User: How can a small helical binder grip an exposed beta sheet, where greasy side chains lie among charged ones and backbone groups need hydrogen-bond partners? The target is UPF0235 protein DRJ52_04090 from a Thermoprotei archaeon.

Target sequence: MANYLIEDRDGVFLKVMVKSRAKANRIVGVEGDYLVVEIAAPPTAGRANTELLKFLRKELGVSQIAIIRGMRSRDKILFLRDADPAKVREAIEKILGESS

Starting binder, 67 residues: MNFLKFMKPESREEYIELAKEFANDYRGYKRKLENDSGKLTEEQKKQIRFLMYVAKEQYREVKRALQ

In silico complex, binder last:
């Protein structure tokens, strides 16, 4: 079972694999324990990271997201402050083509 | 908060490099807030302050592990 979402008392941790230089921002699928996210930005000078956080804040309906691991790697751990794990999981599963 | 559980340094040198990275991240976010405050919305400032908080906590966790 894919283990990309880790619940915490203070929010949610997401394991994300970023594919930069994509044609559009989208949540694409799961590879191993990582949620695969395509980002329409180059990986340089923090551009892909900035776009990733902006995209996920809107897509998942959360206000504060930080990269806590993998700032310079495509394999990242994100912290979603005060996020409800059930709502985040539901949003991701709906995007990936699973419905209630 | 325990961010260190997602960092798997295997040597003292790796801990030191992480501390340098987090300190640099903190300073970069602080400079952004100071230099661009007139250009930032309140929501943008809130996000940057959160990034500073995370970098500072990660730095503290690494420093404690080095003691």
């Amino acid at each position: 079972m894919a283990n990309y979402l880790i619940e915490d008392r203070d929010g949610v941790f997401l394991k994300v694999m970023v594919k930069s230089r994509a044609k559009a921002n989208r949540i694409v699928g799961v590879e191993g324990d990582y949620l695969v996210v395509e980002i329409a930005a180059p990986p340089t000078a923090g551009r892909a990271n900035t776009e990733l956080l902006k995209f996920l804040r809107k897509e998942l309906g959360v206000s504060q997201i930080a990269i806590i691991r993998g700032m310079r790697s495509r394999d990242k751990i994100l912290f979603l402050r005060d996020a409800d794990p059930a709502k985040v999981r539901e949003a991701i599963e709906k995007i990936l083509g699973e419905s209630s | 908060m325990n961010f260190l559980k997602f960092m798997k340094p295997e040597s003292r040198e790796e801990y030191i490099e992480l501390a340098k990275e987090f300190a640099n991240d903190y300073r970069g976010y602080k400079r952004k807030l100071e230099n661009d405050s007139g250009k930032l919305t309140e929501e943008q400032k809130k996000q940057i302050r959160f990034l500073m908080y995370v970098a500072k906590e990660q730095y503290r966790e690494v420093k404690r592990a080095l003691q």

Model: Every verdict on binding here comes from a computed assessment of a predicted structure, with nothing measured. At the start, the binder's M1, F3 and F6 cover a patch around target F13, I68 and F79. Binder helix 3 lays Q47, F50, L51, V54 and Q58 along the target strand from Q64 to I68.

User: What does F22L do in binder helix 2?

Model: This mutant ranks about level with the start, which stays the running best. The phenylalanine only grazes target I68 and leucine makes no lasting contact, so there seems little to lose.

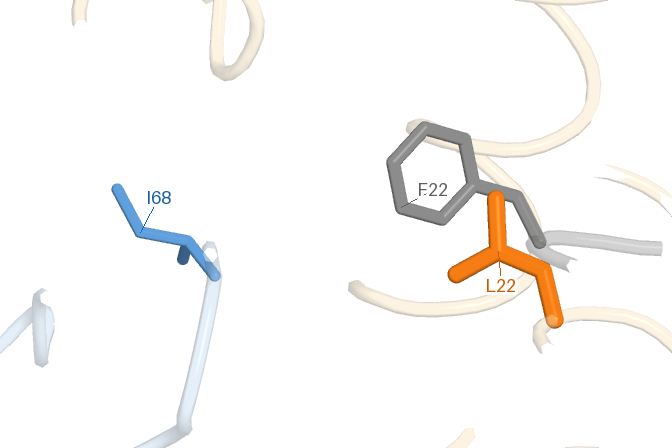
F22L beside target I68, with the old side chain gray, the new one orange and target residues blue. Throughout, dashed lines are the polar contacts of just the one model drawn; only those that persist from model to model count as bonds in the text.

User: And G28K, in the same helix?

Model: Predicted binding is essentially unchanged, and the swap is dropped. Neither residue keeps hold of the target. Elsewhere, binder E21 gains a salt bridge to target R72 without evident benefit.

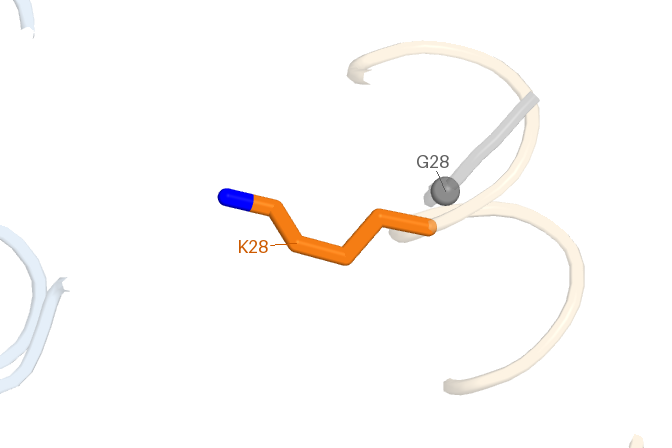
G28K, with no target residue near enough to draw.

User: What about L51I in helix 3?

Model: It scores below the start. Leucine rests against target A66, while the mutant cannot be placed reliably, leaving no contacts to explain the drop.

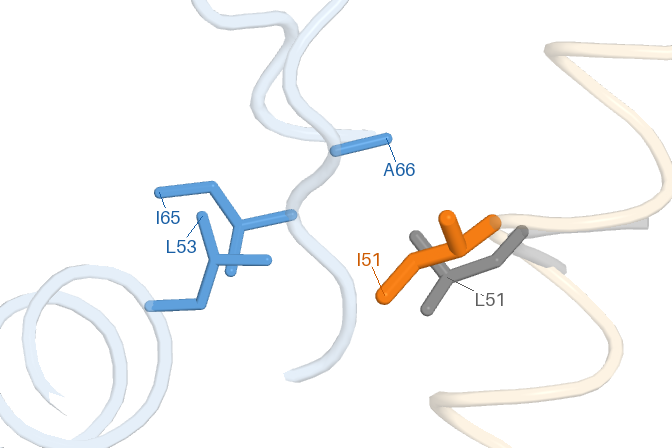
L51I with target L53, I65 and A66.

User: How does F6Y in helix 1 fare?

Model: It ranks better and becomes the running best. Phenylalanine touches target I6, F13, I68 and I77, with a backbone hydrogen bond to target R69. Tyrosine keeps only the F13 contact, and binder K5 loses its salt bridge to target D8. A hydroxyl may suit the patch's polar rim, but these contacts do not explain the gain.

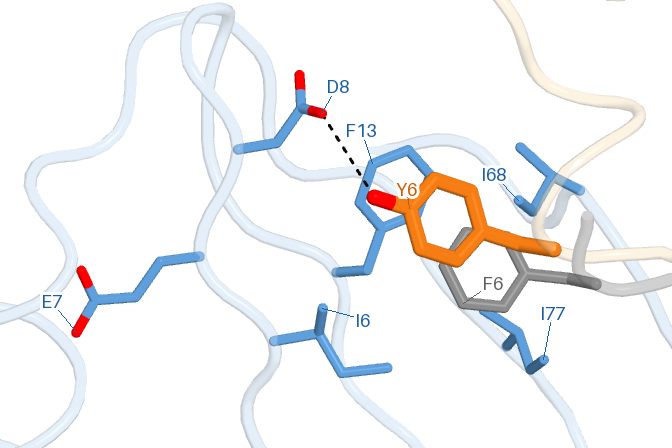
F6Y among target I6, D8, F13, I68 and I77.

User: With Y6 in place, what does L51I do?

Model: It gives a far poorer predicted binder. Leucine here touches target L53 and A66, whereas the mutant's placement is uncertain. Isoleucine branches closer to the backbone, which may fit badly in this particular design.

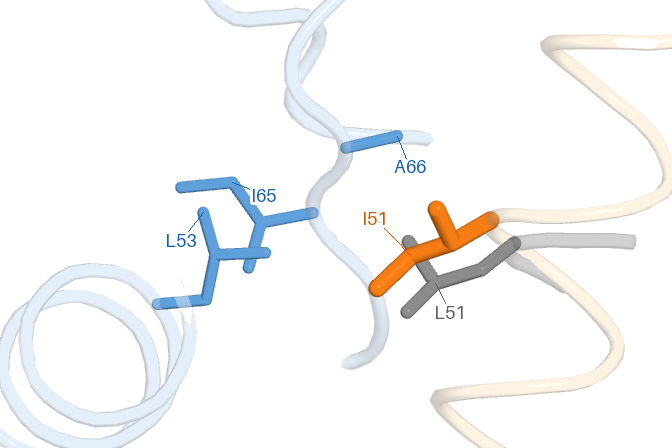
L51I near target L53, I65 and A66.

User: What happens with Q58A in helix 3?

Model: The swap is predicted to strengthen binding, making F6Y+Q58A the running best. Glutamine hydrogen-bonds to the backbone of target I68, while alanine has no stable contact. However, binder Y6 now reaches target D8, and binder M7 meets target I68 and R69. The smaller residue may let helix 1 settle better, and alanine also favors a helix.

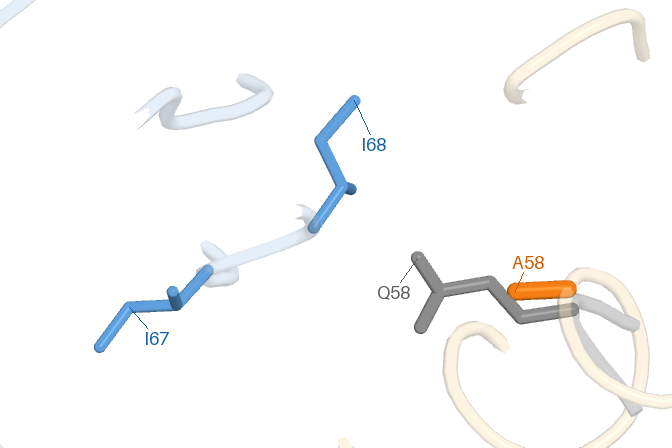
Q58A beside target I67 and I68.

User: And L18N in helix 2?

Model: That mutant ranks worse. Leucine brushes target R69, and asparagine loses even that. Binder Y6 gives up its contact with target I6 and a hydrogen bond to target D8, although binder N2 gains one there. Asparagine is polar and a poor helix former, so it may unsettle the binder's own packing.

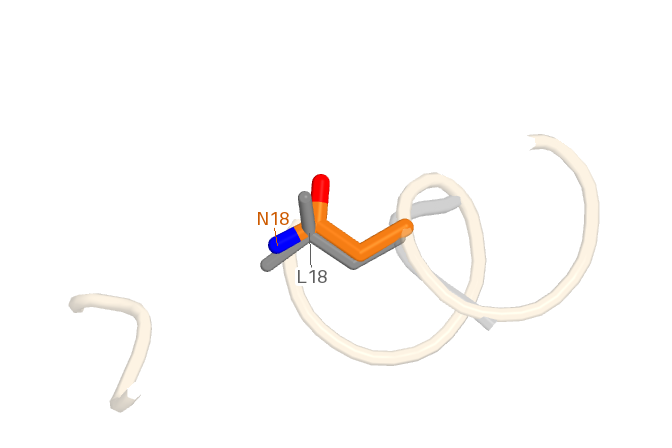
L18N, with the old binder overlaid on the new pose and no target residue near enough to draw.

User: What comes of L51F in helix 3?

Model: It scores far below the running best. Leucine touches target A66, and the ring reaches target L53 as well. Yet binder F3 loses target F79 and binder M7 loses target I68, each finding another partner. The added bulk may disturb packing across the interface.

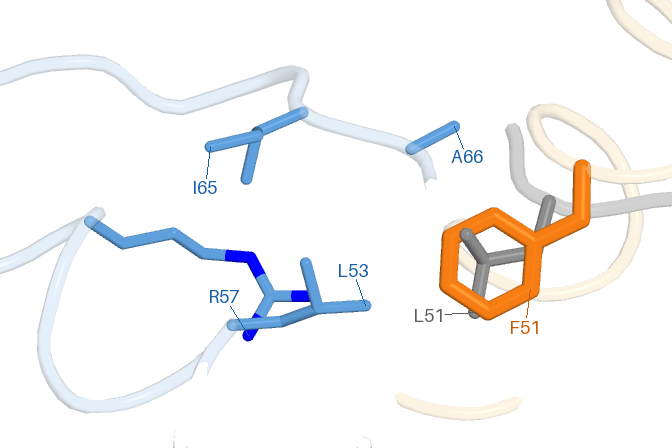
L51F with target L53, R57, I65 and A66.

User: How about F3I in helix 1?

Model: This is predicted to weaken binding sharply. Phenylalanine spans target F13, I68 and F79, and with isoleucine no dependable arrangement emerges. A shorter, branched side chain probably cannot replace a flat ring on this aromatic patch.

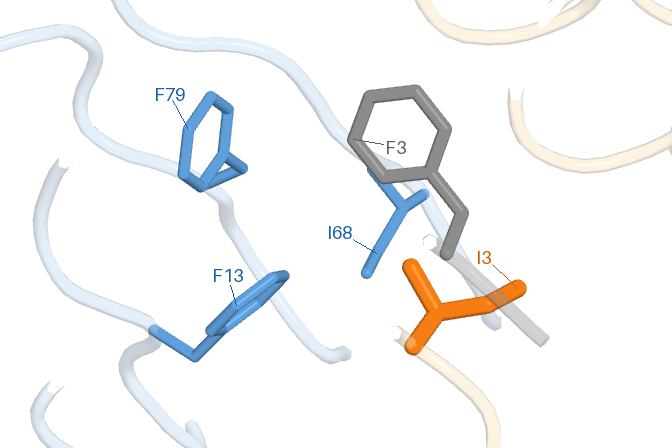
F3I against target F13, I68 and F79.

User: What does M7A do, also in helix 1?

Model: It yields a better predicted binder, so the running best is now F6Y+M7A+Q58A. Alanine gives up methionine's contact with target I68 but keeps both the packing and the backbone hydrogen bond with target R69. Binder K5 regains its salt bridge to target D8, while binder E14 loses one to target R69. The long side chain appears dispensable, though these exchanges do not clearly explain the gain.

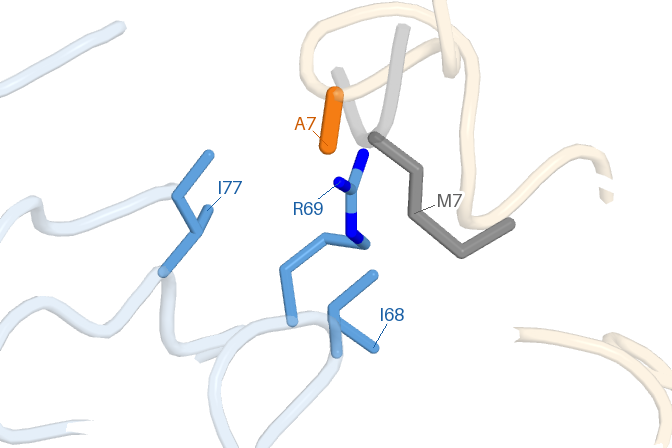
M7A near target I68, R69 and I77.

User: And F50H in helix 3?

Model: It ranks far worse. Phenylalanine lies across target Q64, I65, A66, F79 and R81, while the histidine mutant has no trustworthy placement. A smaller, more polar ring is probably a poor cover for this surface.

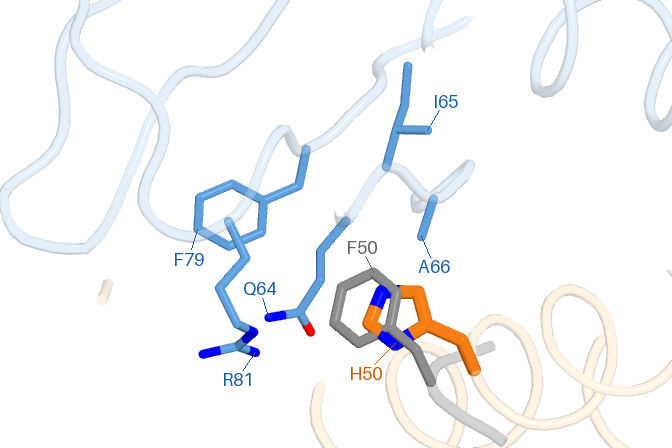
F50H among target Q64, I65, A66, F79 and R81.

User: What is the result for Q47A, one turn earlier?

Model: The mutant scores far below the running best. Glutamine leans on target R57 and hydrogen-bonds to the backbone of target I65. Alanine lacks both the reach and the amide, which may be why the modelled complex becomes uncertain.

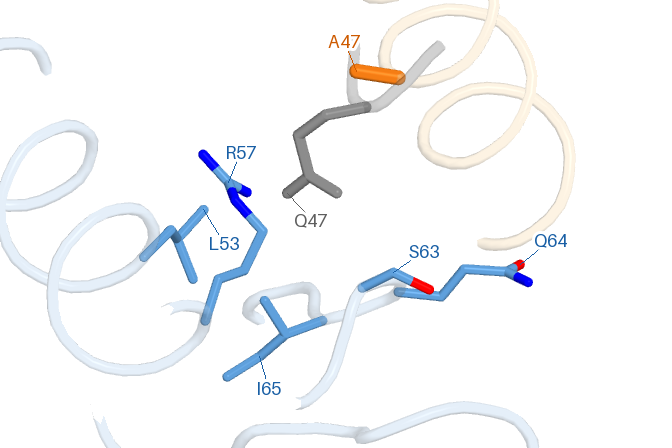
Q47A with target R57, Q64 and I65.

User: What does L51I do on top of F6Y+M7A+Q58A?

Model: Here it ranks better and joins the running best. Leucine sits against target L53 and A66, whereas isoleucine only skims those two and target I65. Elsewhere, binder F3 recovers target F13, and target R69 gains a backbone hydrogen bond from binder K8 and a salt bridge with binder E14. Binder K5 loses its bridge. Since the same swap ranks worse in designs lacking M7A and Q58A, its effect seems to depend on how the rest of the binder sits.

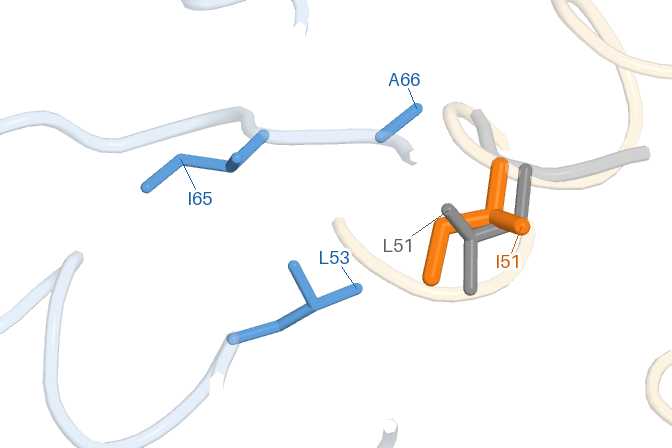
L51I alongside target L53, I65 and A66.

User: How does F22H in helix 2 compare?

Model: It scores about the same and is not kept. Phenylalanine now touches target I68 and M71. Histidine preserves both contacts and adds a hydrogen bond to that isoleucine's backbone, which perhaps only repays the cost of taking a polar ring out of water.

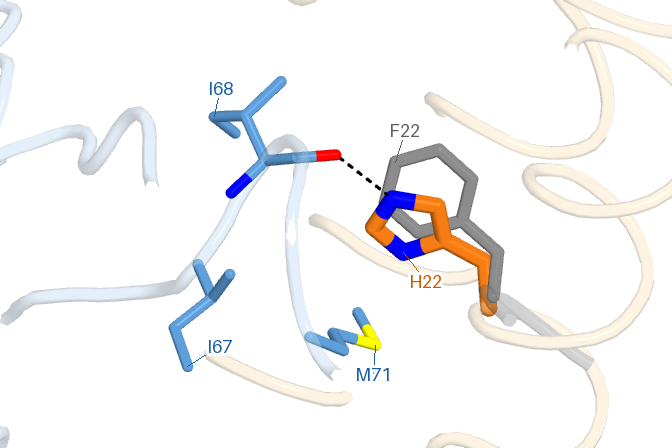
F22H beside target I67, I68 and M71.

User: And Y6M in helix 1?

Model: The result is a much poorer predicted binder. Tyrosine nestles against target I6, D8 and F13 and hydrogen-bonds to the aspartate. The mutant cannot be positioned with confidence, plausibly because methionine offers neither ring nor hydroxyl.

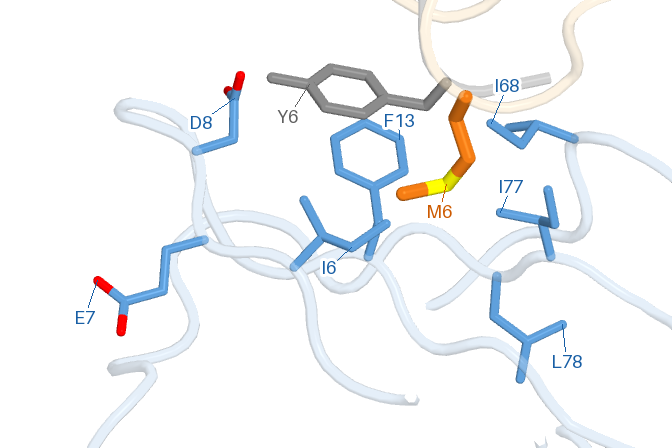
Y6M, overlaid on the earlier design's pose, near target I6, D8, F13, I68 and I77.

User: What about D25Q in helix 2?

Model: The ranking hardly moves, so aspartate stays. Both side chains lie against target M71, suggesting that this contact does not need the negative charge.

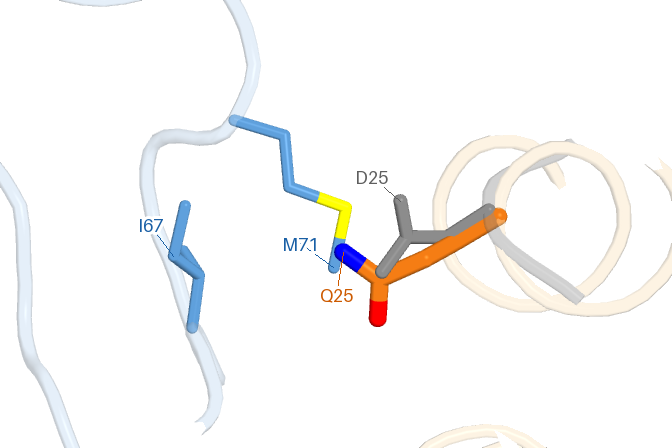
D25Q with target I67 and M71.

User: What follows from V54A in helix 3?

Model: It is predicted to weaken binding greatly. Valine presses on target A66, which alanine scarcely reaches, and binder K8 and E14 lose their bonds to target R69. With so small a side chain on the target, the binder probably has to supply the bulk.

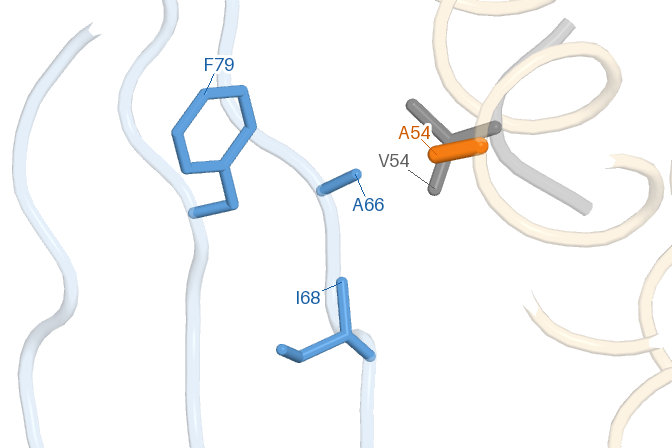
V54A near target A66, I68 and F79.

User: How does F50I fare in that helix?

Model: It ranks far worse. Isoleucine touches the same target residues as phenylalanine, but the binder shifts: its M1 leaves target D10 and F79, and its F3 leaves target I68. New hydrogen bonds from binder N2 evidently do not compensate. The large nonpolar ring may set how the whole binder is seated.

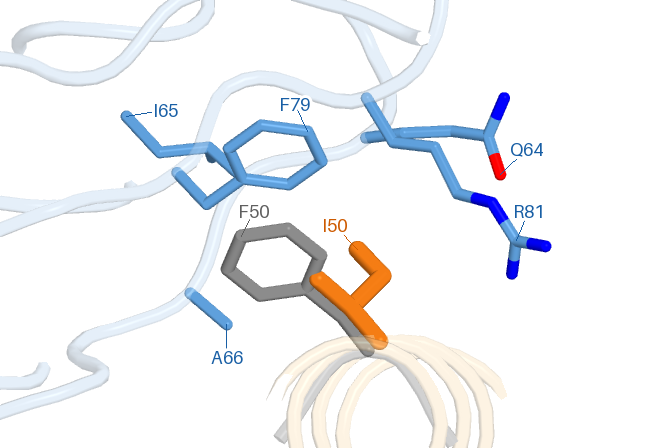
F50I, with the old binder overlaid on the new pose, among target Q64, I65, A66, F79 and R81.

User: And Q47M, also in helix 3?

Model: This mutant scores far below the running best, and its placement is unreliable. Methionine has roughly glutamine's length but cannot make its hydrogen bond to the backbone of target I65. Together with Q47A, that suggests the amide itself matters.

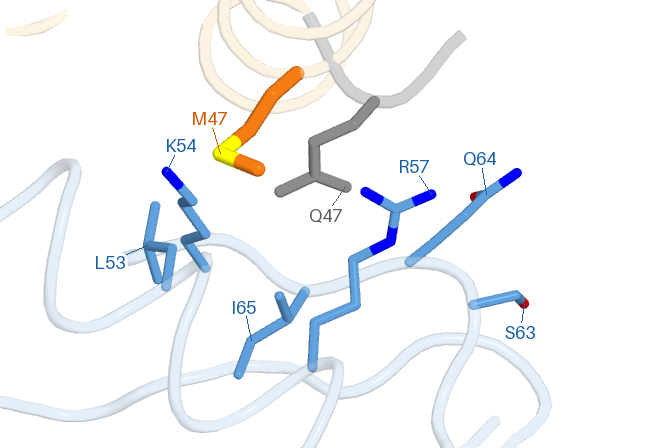
Q47M beside target L53, R57, Q64 and I65.

User: Which design is best overall?

Model: F6Y+M7A+L51I+Q58A, which ranks far better than the start and has a confidently predicted interface.

Final sequence: MNFLKYAKPESREEYIELAKEFANDYRGYKRKLENDSGKLTEEQKKQIRFIMYVAKEAYREVKRALQ

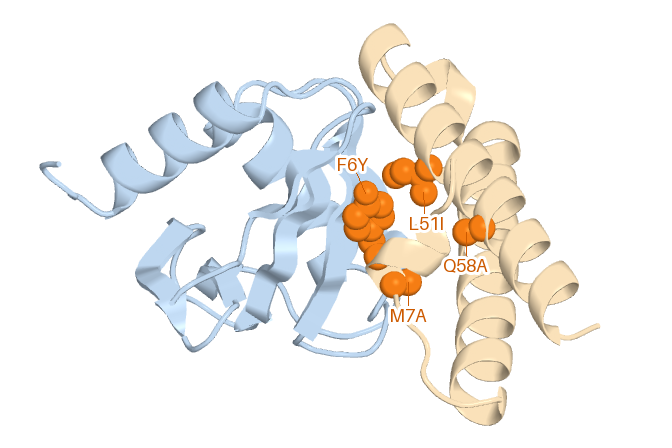
The whole final complex, with the target pale blue, the binder pale orange and the side chains changed from the start as orange spheres.

User: What does this target want from a binder?

Model: The predictions favor aromatic rings at three binder positions: F3 over target F13, I68 and F79, F50 across target Q64 to A66, and Y6 at the rim, where it can hydrogen-bond to target D8. They also favor an amide at binder position 47 for the backbone of target I65, and valine's bulk at binder position 54 against target A66. Around this core, the backbone at binder A7 and K8 holds target R69. Binder E14, E17 and E43 pair with target R69, R72 and R57 respectively, though no swap tests those salt bridges directly.

On the binder, alanine is preferred to the original residues at 7 and 58, and isoleucine at 51 is favored only in the design carrying both alanines. Positions 22, 25 and 28 tolerate the swaps tried without benefit. The predictions argue against removing the ring at 3 or 6, replacing F50 or Q47, shrinking V54, and placing phenylalanine at 51 or asparagine at 18.